Improving a miniprotein binder for a bacterial CENP-V/GFA domain protein

The target is a small, cysteine-rich bacterial protein containing a CENP-V/GFA domain. The binding site spans several strands, their neighbouring loops and a helical stretch near the C-terminus. The binder is a helical miniprotein of 90 residues. Nothing here was measured in a laboratory: structures and effects on binding are all computed predictions.

Target sequence: MEKTAKCCCGSCIVKVKTDPVIHGVCHCNNCKKRTGSAFGISAYFKASEVELLSGHYHQYLLENEQGKQQRYFCSSCGTTLYWKAEIFNDLIGIAGGCFVDNPLPAPAFSSMNDNQCHWLSLADNIKLSFSQKDILN

Starting binder: GREEKIEEILEYLERFRDKLTPGSPARRLIQKVVNFLEKALENGGKVTDKEIVDELLSVAEELKAYSSPQSKKAKDVLPSVAFDLFHRGQ

Here is the predicted structure of the unmutated complex.
């Protein structure tokens, strides 16, 4: 099922042919800072199923104890549209909120939940995560 | 460190495994990941995050063969651990 993600100005467009293999909400500070929002939505696809259709990108290298991550953001409007991480070297991460025209299915889980804004509530099916004490209802 | 990280994941998956129906495909396949992590700890934690992620996602792929509610839940639990490994500390 083909869908496209676009930056704010529309010049950068990425097409995916499948659903994401990993699709989650993240409440970590870096995801909040990347998006300027209360959380990030990170959708990971097999690189072979991702096609860069158009646009020009600037790059930012993030390097930490989890390895290297190269972020690609639109050279015109600054939207961070996709990234590549060493730990997920067969995958491409795409900003889930950028699938505006044909939204992705809901994220399957939420991570870093101790850092979730107290005023935010997520649907029950998204609250399943590694950090939850009660895995089954 | 690394051994502490592996122990945390192991404890989580053991608790998840213990809630699965004995003899079910979901429990058997989660046990496969538990065994992988136990072996890694026996070797002094000599396993990379990439190797842990590969095992988690490989077993999640195997779970697609089963349609039970517990198998569907387990198929999402394993990628959530991989996701957390990447995003923690950020």
């Amino acid at each position: 099922m083909e869908k496209t993600a676009k930056c704010c100005c529309g010049s950068c467009i990425v097409k995916v042919k499948t659903d994401p293999v990993i699709h989650g909400v993240c409440h970590c500070n870096n995801c909040k800072k990347r998006t300027g929002s209360a959380f990030g939505i990170s959708a990971y696809f097999k690189a072979s199923e991702v096609e860069l259709l158009s646009g020009h990108y600037h790059q930012y290298l993030l390097e930490n104890e989890q390895g290297k991550q190269q972020r690609y953001f639109c050279s015109s409007c600054g939207t961070t549209l996709y990234w590549k991480a060493e730990i997920f070297n067969d995958l491409i991460g795409i900003a889930g909120g950028c699938f505006v025209d044909n939204p992705l299915p809901a994220p399957a889980f939420s991570s870093m939940n101790d850092n979730q804004c107290h005023w935010l509530s997520l649907a029950d099916n998204i609250k399943l995560s590694f950090s939850q004490k009660d895995i089954l209802n | 460190g690394r051994e502490e990280k592996i122990e945390e994941i192991l404890e989580y998956l053991e608790r998840f495994r213990d809630k699965l129906t004995p003899g079910s495909p979901a429990r058997r396949l989660i046990q496969k990941v538990v065994n992988f992590l136990e072996k890694a700890l026996e070797n002094g934690g000599k396993v990379t995050d990439k190797e842990i992620v590969d095992e988690l996602l490989s077993v999640a792929e195997e779970l697609k063969a089963y349609s039970s509610p517990q198998s569907k839940k387990a198929k999402d639990v394993l990628p959530s651990v991989a996701f957390d490994l990447f995003h923690r500390g950020q």

At the start, binder helix 1 lies against target F130 and L136, helix 3 meets target I22, I87 and F88, and helix 4 crosses the strands around target Y44 and F109. Each round applies substitutions to the best design so far and is compared with it.

The first round makes D54->N and H87->A, and computed binding goes up. Binder position 54, in helix 3, has no steady contact before or after. In helix 4, the histidine touched target C26 and hydrogen-bonded to Y44, whereas alanine touches target M112. That hydrogen bond seems dispensable, although the contacts do not explain the gain. Both substitutions are carried forward.

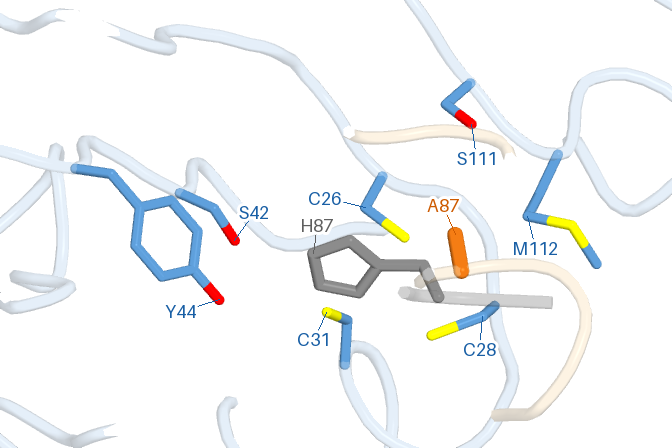
H87->A near target C26, Y44 and M112, with the old side chain in gray, the new one in orange and target residues in blue. Each close-up shows one of several predicted models, with close polar atoms joined by dashes; the text goes by what most predictions agree on, which may be fewer bonds.

Next come E8->Y, Y12->F and L57->M, which together are predicted to impair binding. In binder helix 1, position 8 trades a hydrogen bond to target Q132 for contact with F130, and position 12 loses target L136. Methionine in helix 3 still reaches target I22. Lost contacts may outweigh the added aromatic ring, and the set is dropped.

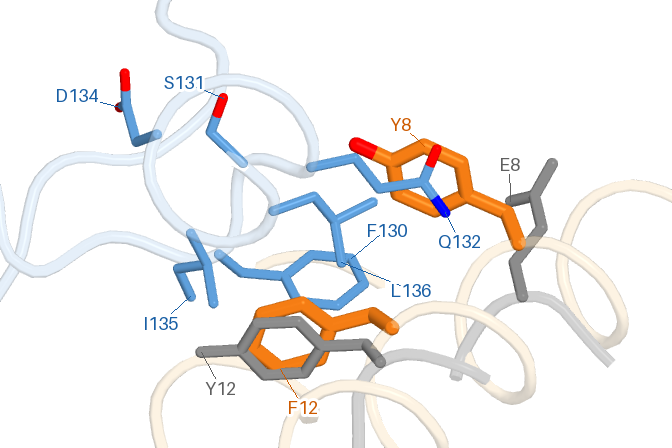
Y12->F and E8->Y beside target F130, Q132, I135 and L136.

With V81->I and F86->Q, both in binder helix 4, computed binding stays about level. Isoleucine meets target F130 as valine did. Glutamine loses target A85 but remains against I87 and F88, suggesting that an aromatic ring is not essential there in this design. Neither is kept.

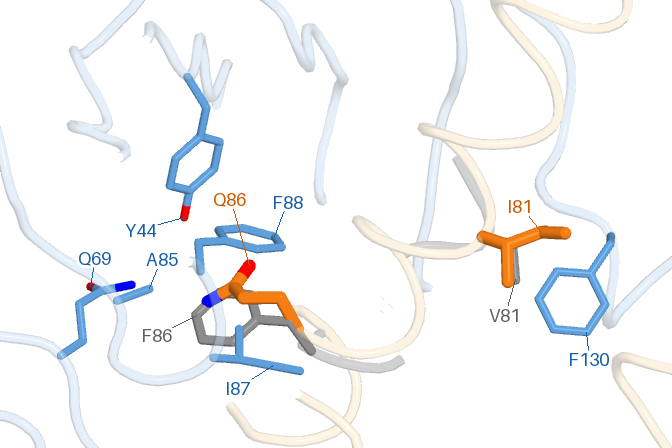
F86->Q and V81->I with target A85, I87, F88 and F130.

The combination N35->D, F86->A and A87->E also leaves predicted binding essentially unchanged. Binder position 35, in helix 2, stays clear of the target. Even alanine at 86 touches target I87 and F88, while glutamate at 87 adds target C26 to M112 without forming a salt bridge. The best design so far stands.

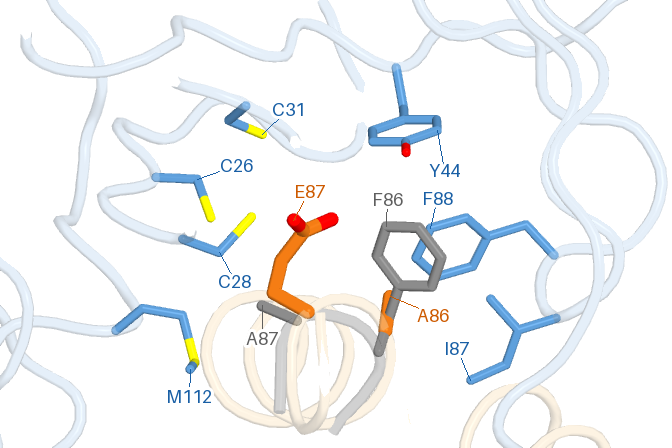
A87->E and F86->A among target C26, I87, F88 and M112.

After I9->F, S80->D and F83->Y, the binder is less likely to bind, by the model. Binder positions 9 and 80 keep their partners, but tyrosine at 83, in helix 4, loses target S42 and F88. Its hydroxyl may fit poorly in this largely nonpolar pocket, or the new charge beside target F109 may be costly. All three are discarded.

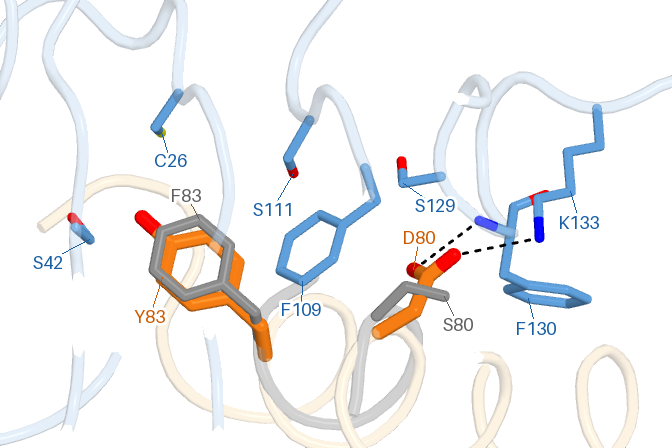
F83->Y and S80->D near target C26, S42, F109 and S129.

Pairing L57->Y with F86->L is predicted to impair binding severely. Binder L57 rested against target I22, whereas tyrosine only grazes V21. Leucine at 86 holds target I87 and F88, as glutamine and alanine did without evident cost. The bulky tyrosine is therefore the likelier cause, and the pair is rejected.

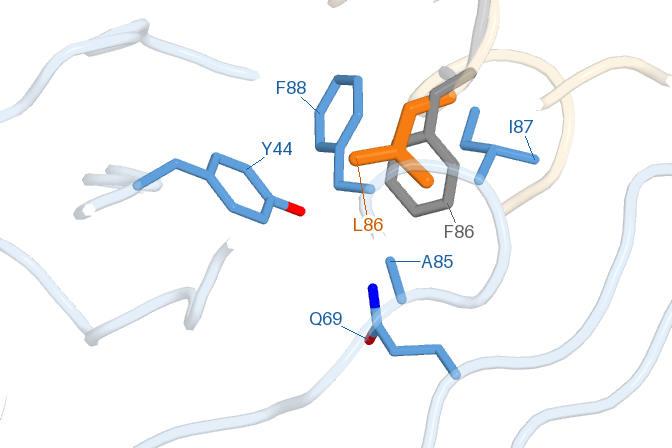
F86->L beside target A85, I87 and F88.

R15->K and K19->T, in binder helix 1, make little difference to computed binding. Position 15 moves from brushing target Q132 and I135 to resting on L136, while position 19 loses its faint contact with L136. These look like small exchanges at the rim of the site, and they are not retained.

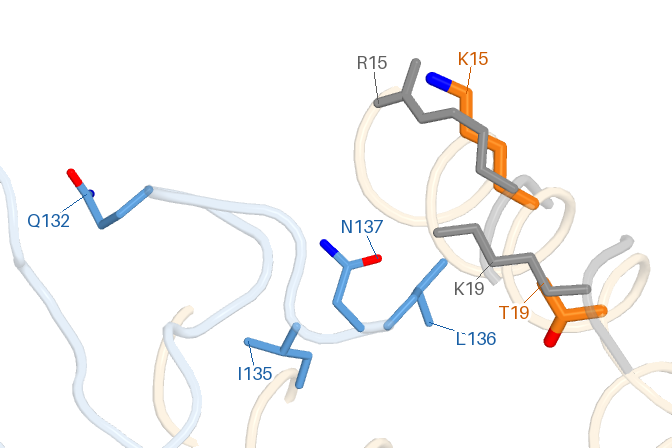
R15->K and K19->T near target Q132, I135 and L136.

A design with Y12->F, K73->L and P79->L is about as likely to bind as before, by the model. Binder F12 exchanges target L136 for Q132. In helix 4, L73 settles against target L136, and position 79 switches from target I22 to F109. The added hydrophobic surface seems mostly to redistribute contacts, and the set is left behind.

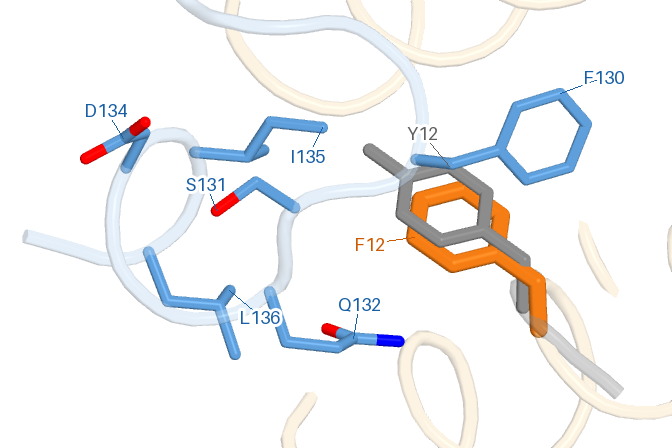
Y12->F with target F130, Q132, I135 and L136.

The next round combines Y12->F, D76->I and A87->M, and the binder is predicted to bind more tightly. Binder F12 keeps tyrosine's partners, and I76 replaces a charge with a nonpolar side chain beside target A108. The largest change in contacts is at 87. Where alanine touched only target M112, methionine reaches I22, Y44, F88 and L91, with backbone hydrogen bonds to Y44 and Q66.

A long, flexible, nonpolar side chain plausibly suits that hydrophobic cluster, though its share of the gain is not isolated. Binder K73 and D84 also gain hydrogen bonds to the target backbone at I135 and S131, respectively. All three substitutions enter the best design so far.

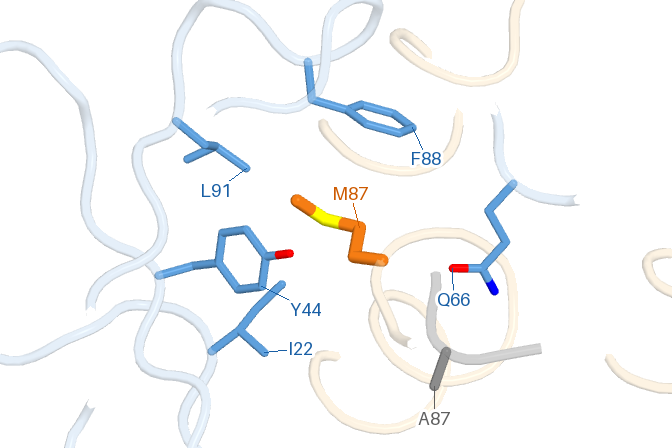
A87->M among target I22, Y44, Q66, F88 and L91, with the old binder laid onto the new pose.

Computed binding goes down with V81->I, F86->Q and R88->E. Binder I81 stays on target F130 and Q86 gains a hydrogen bond to target Y44, but position 88, in the binder's tail, leaves target M112 and only skims Q66. The pose shifts, and binder D84 loses a hydrogen bond to target S131. The first two substitutions were neutral in an earlier design, which tentatively points to the charge reversal. None is kept.

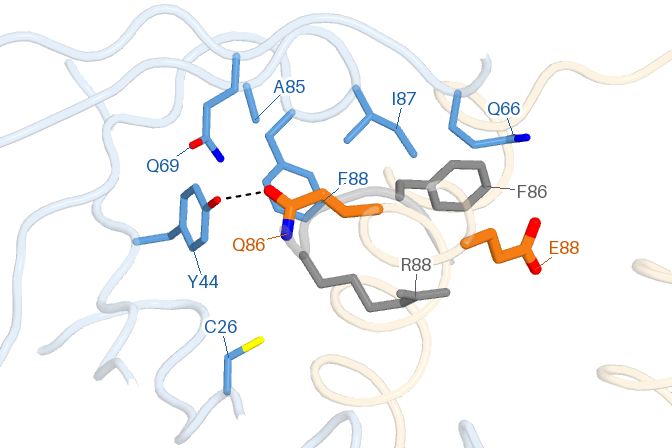
F86->Q and R88->E near target Y44, Q66, I87 and F88.

S80->F, A82->M and D84->H, all in binder helix 4, give a design predicted to bind more weakly. Binder F80 adds target L128 and F130, and M82 leans on target I22. However, histidine forfeits the hydrogen bonds that D84 made to target S111, S129, S131 and the nearby backbone, and the pose moves. Extra packing apparently cannot replace that polar network, so the set is dropped.

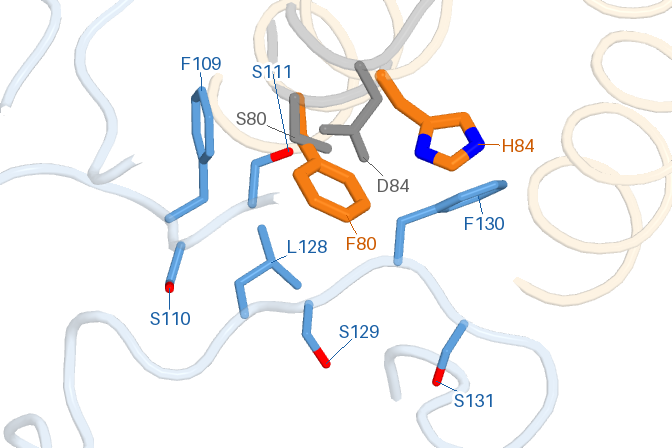
S80->F and D84->H with target F109, S111, S129, F130 and S131.

In the binder's tail, R88->E and G89->Q lower computed binding. Both new residues lie against target Q66, giving up the arginine's contact with target M112 and the glycine's backbone hydrogen bond to target N64. The tail may need the positive charge, glycine's flexibility or both, and it is left as it was.

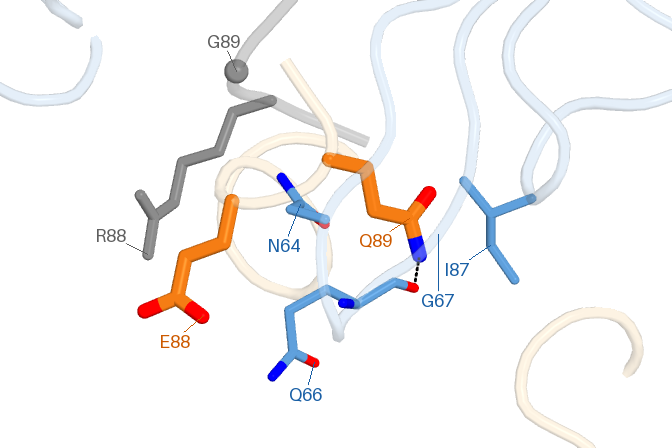
G89->Q and R88->E near target N64 and Q66, with the old binder laid onto the new pose.

With E8->K, R15->E and L57->Q, the binder is far less likely to bind, by the model. Binder E15 turns a like-charge encounter with target K133 into a salt bridge. Yet K8 loses target F130, and the polar Q57 leaves target I22 and hardly reaches L91. A salt bridge at the rim is probably poor compensation for the lost packing. The set is rejected.

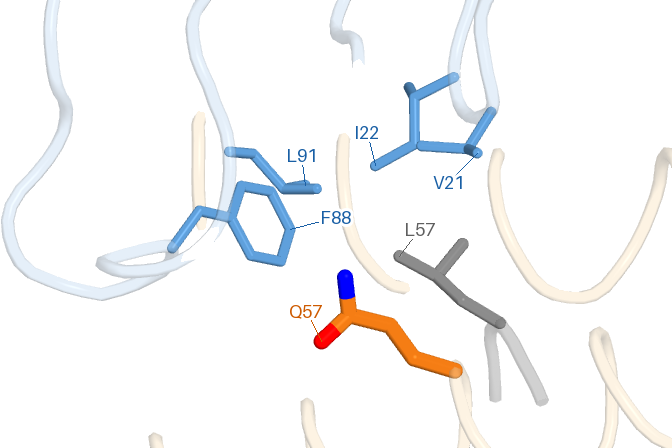
L57->Q near target V21, I22, F88 and L91.

F16->V and L85->Q are predicted to impair binding. Valine in binder helix 1 still touches target L136, and glutamine in helix 4 gains target F130. Nearby, however, binder F12 loses target L136, and binder K73 loses hydrogen bonds to the backbone of target I135 and L136. The larger nonpolar residues may help support this face of the binder, and both stay.

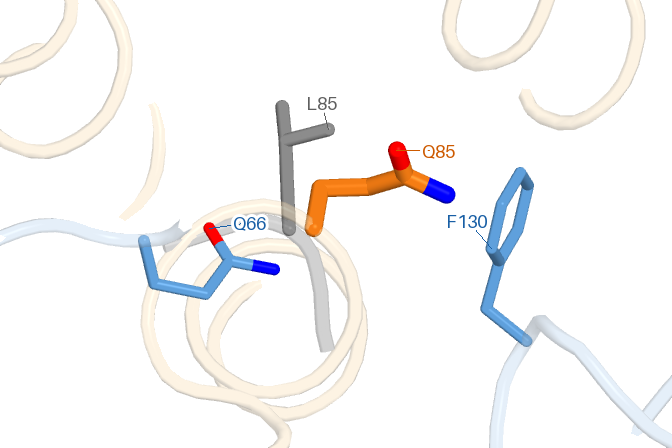
L85->Q with target Q66 and F130.

Substituting I76->M and F86->N brings computed binding down. Binder M76 extends beyond target A108 to K127 and I135, and N86 touches target I87 as well as F88. Meanwhile, binder K50 loses target F88 and N89, and binder M87 loses its backbone hydrogen bond to target Y44. Those indirect losses may explain the result, and neither substitution is adopted.

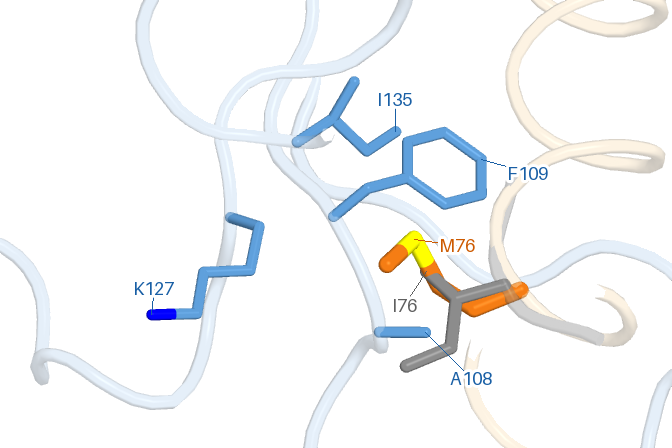
I76->M beside target A108, K127 and I135.

The pair F83->L and D84->N is predicted to bind much more weakly. Binder L83 keeps target I22, F109 and S111 but no longer reaches C26, S42 or Y44. Asparagine, though close to aspartate in size, loses the hydrogen-bond network and retains only target F130. The pose shifts, suggesting that the ring, the carboxylate or both anchor helix 4. The pair is discarded.

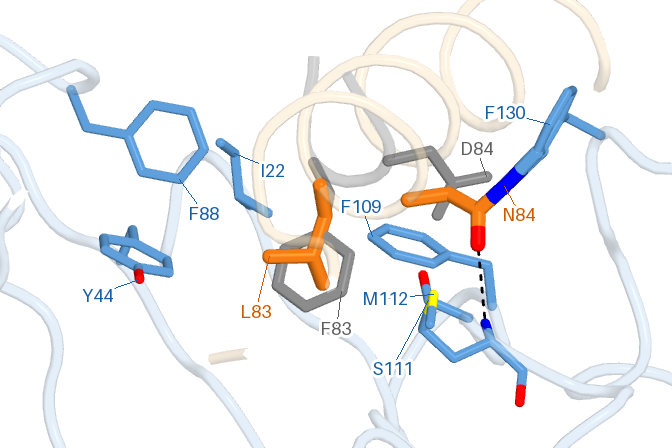
F83->L and D84->N among target I22, Y44, F109, S111 and F130.

F12->L and M87->I make binding less likely, by the model. Binder L12 loses target I135. Isoleucine at 87 touches target A85 and F88 but gives up I22, Y44, L91 and the backbone hydrogen bonds. Both replacements are hydrophobic, so reach and shape seem to matter too. The best design so far is unchanged.

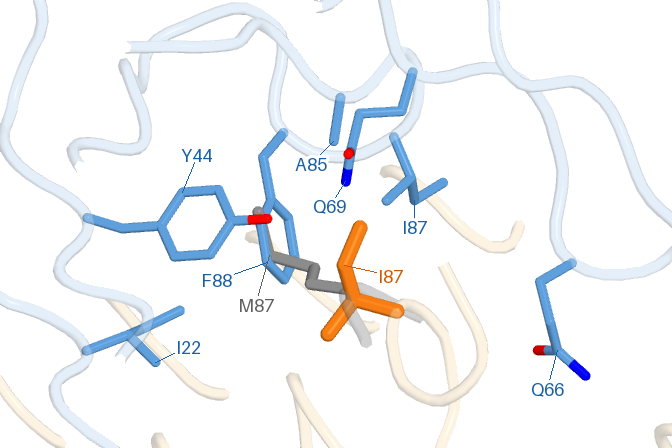
M87->I near target I22, Y44, A85 and F88.

With V53->G and F83->E, computed binding falls sharply. The model cannot place the binder with confidence, so no new contacts can be described. Glycine removes the binder side chain that met target F88 and may loosen helix 3, while glutamate would bring a charge into the pocket lined by target I22, Y44 and F109. Neither is kept.

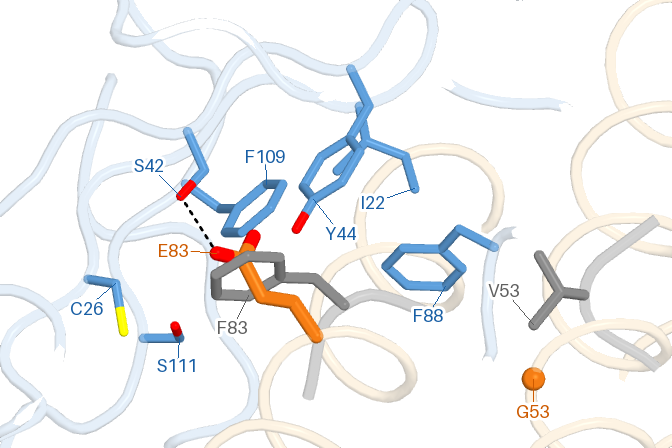
F83->E and V53->G with target I22, Y44, F88 and F109.

The best design overall comes from the ninth round. It differs from the start by Y12->F, D54->N, D76->I and H87->M, has a confidently modelled interface, and is predicted to be far more likely to bind.

Final binder: GREEKIEEILEFLERFRDKLTPGSPARRLIQKVVNFLEKALENGGKVTDKEIVNELLSVAEELKAYSSPQSKKAKIVLPSVAFDLFMRGQ

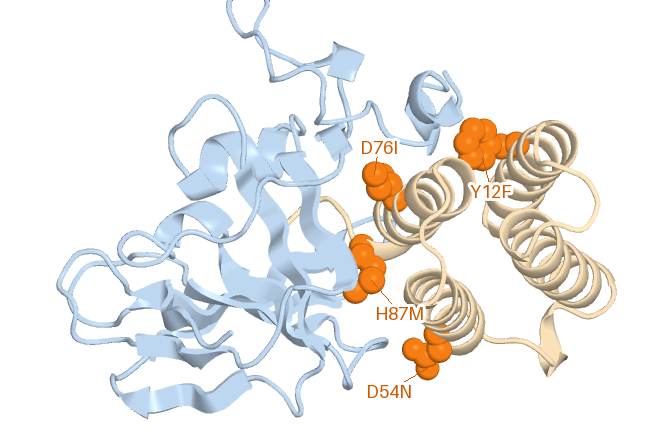
The whole final complex, with the target in pale blue, the binder in pale orange and side chains that differ from the start as orange spheres.

For this target, the predictions favor an interface carried by binder helix 4. It has phenylalanine at 83 against target I22, Y44 and F109, aspartate at 84 hydrogen-bonding to target S111, S129 and S131, and methionine at 87 reaching toward target F88 and L91. Around that core they favor aromatic residues at binder positions 12 and 16 facing target L136, valine at 53, leucine at 57, isoleucine at 76 and an arginine-glycine tail at 88 and 89. Positions 15 and 19 appear more forgiving.

The predictions argue against shrinking binder F83 or making it polar, replacing D84 even with asparagine, putting a bulky or polar residue at 57, and placing glutamate at 88. Since every substitution was tried alongside others, these preferences are inferences from combinations.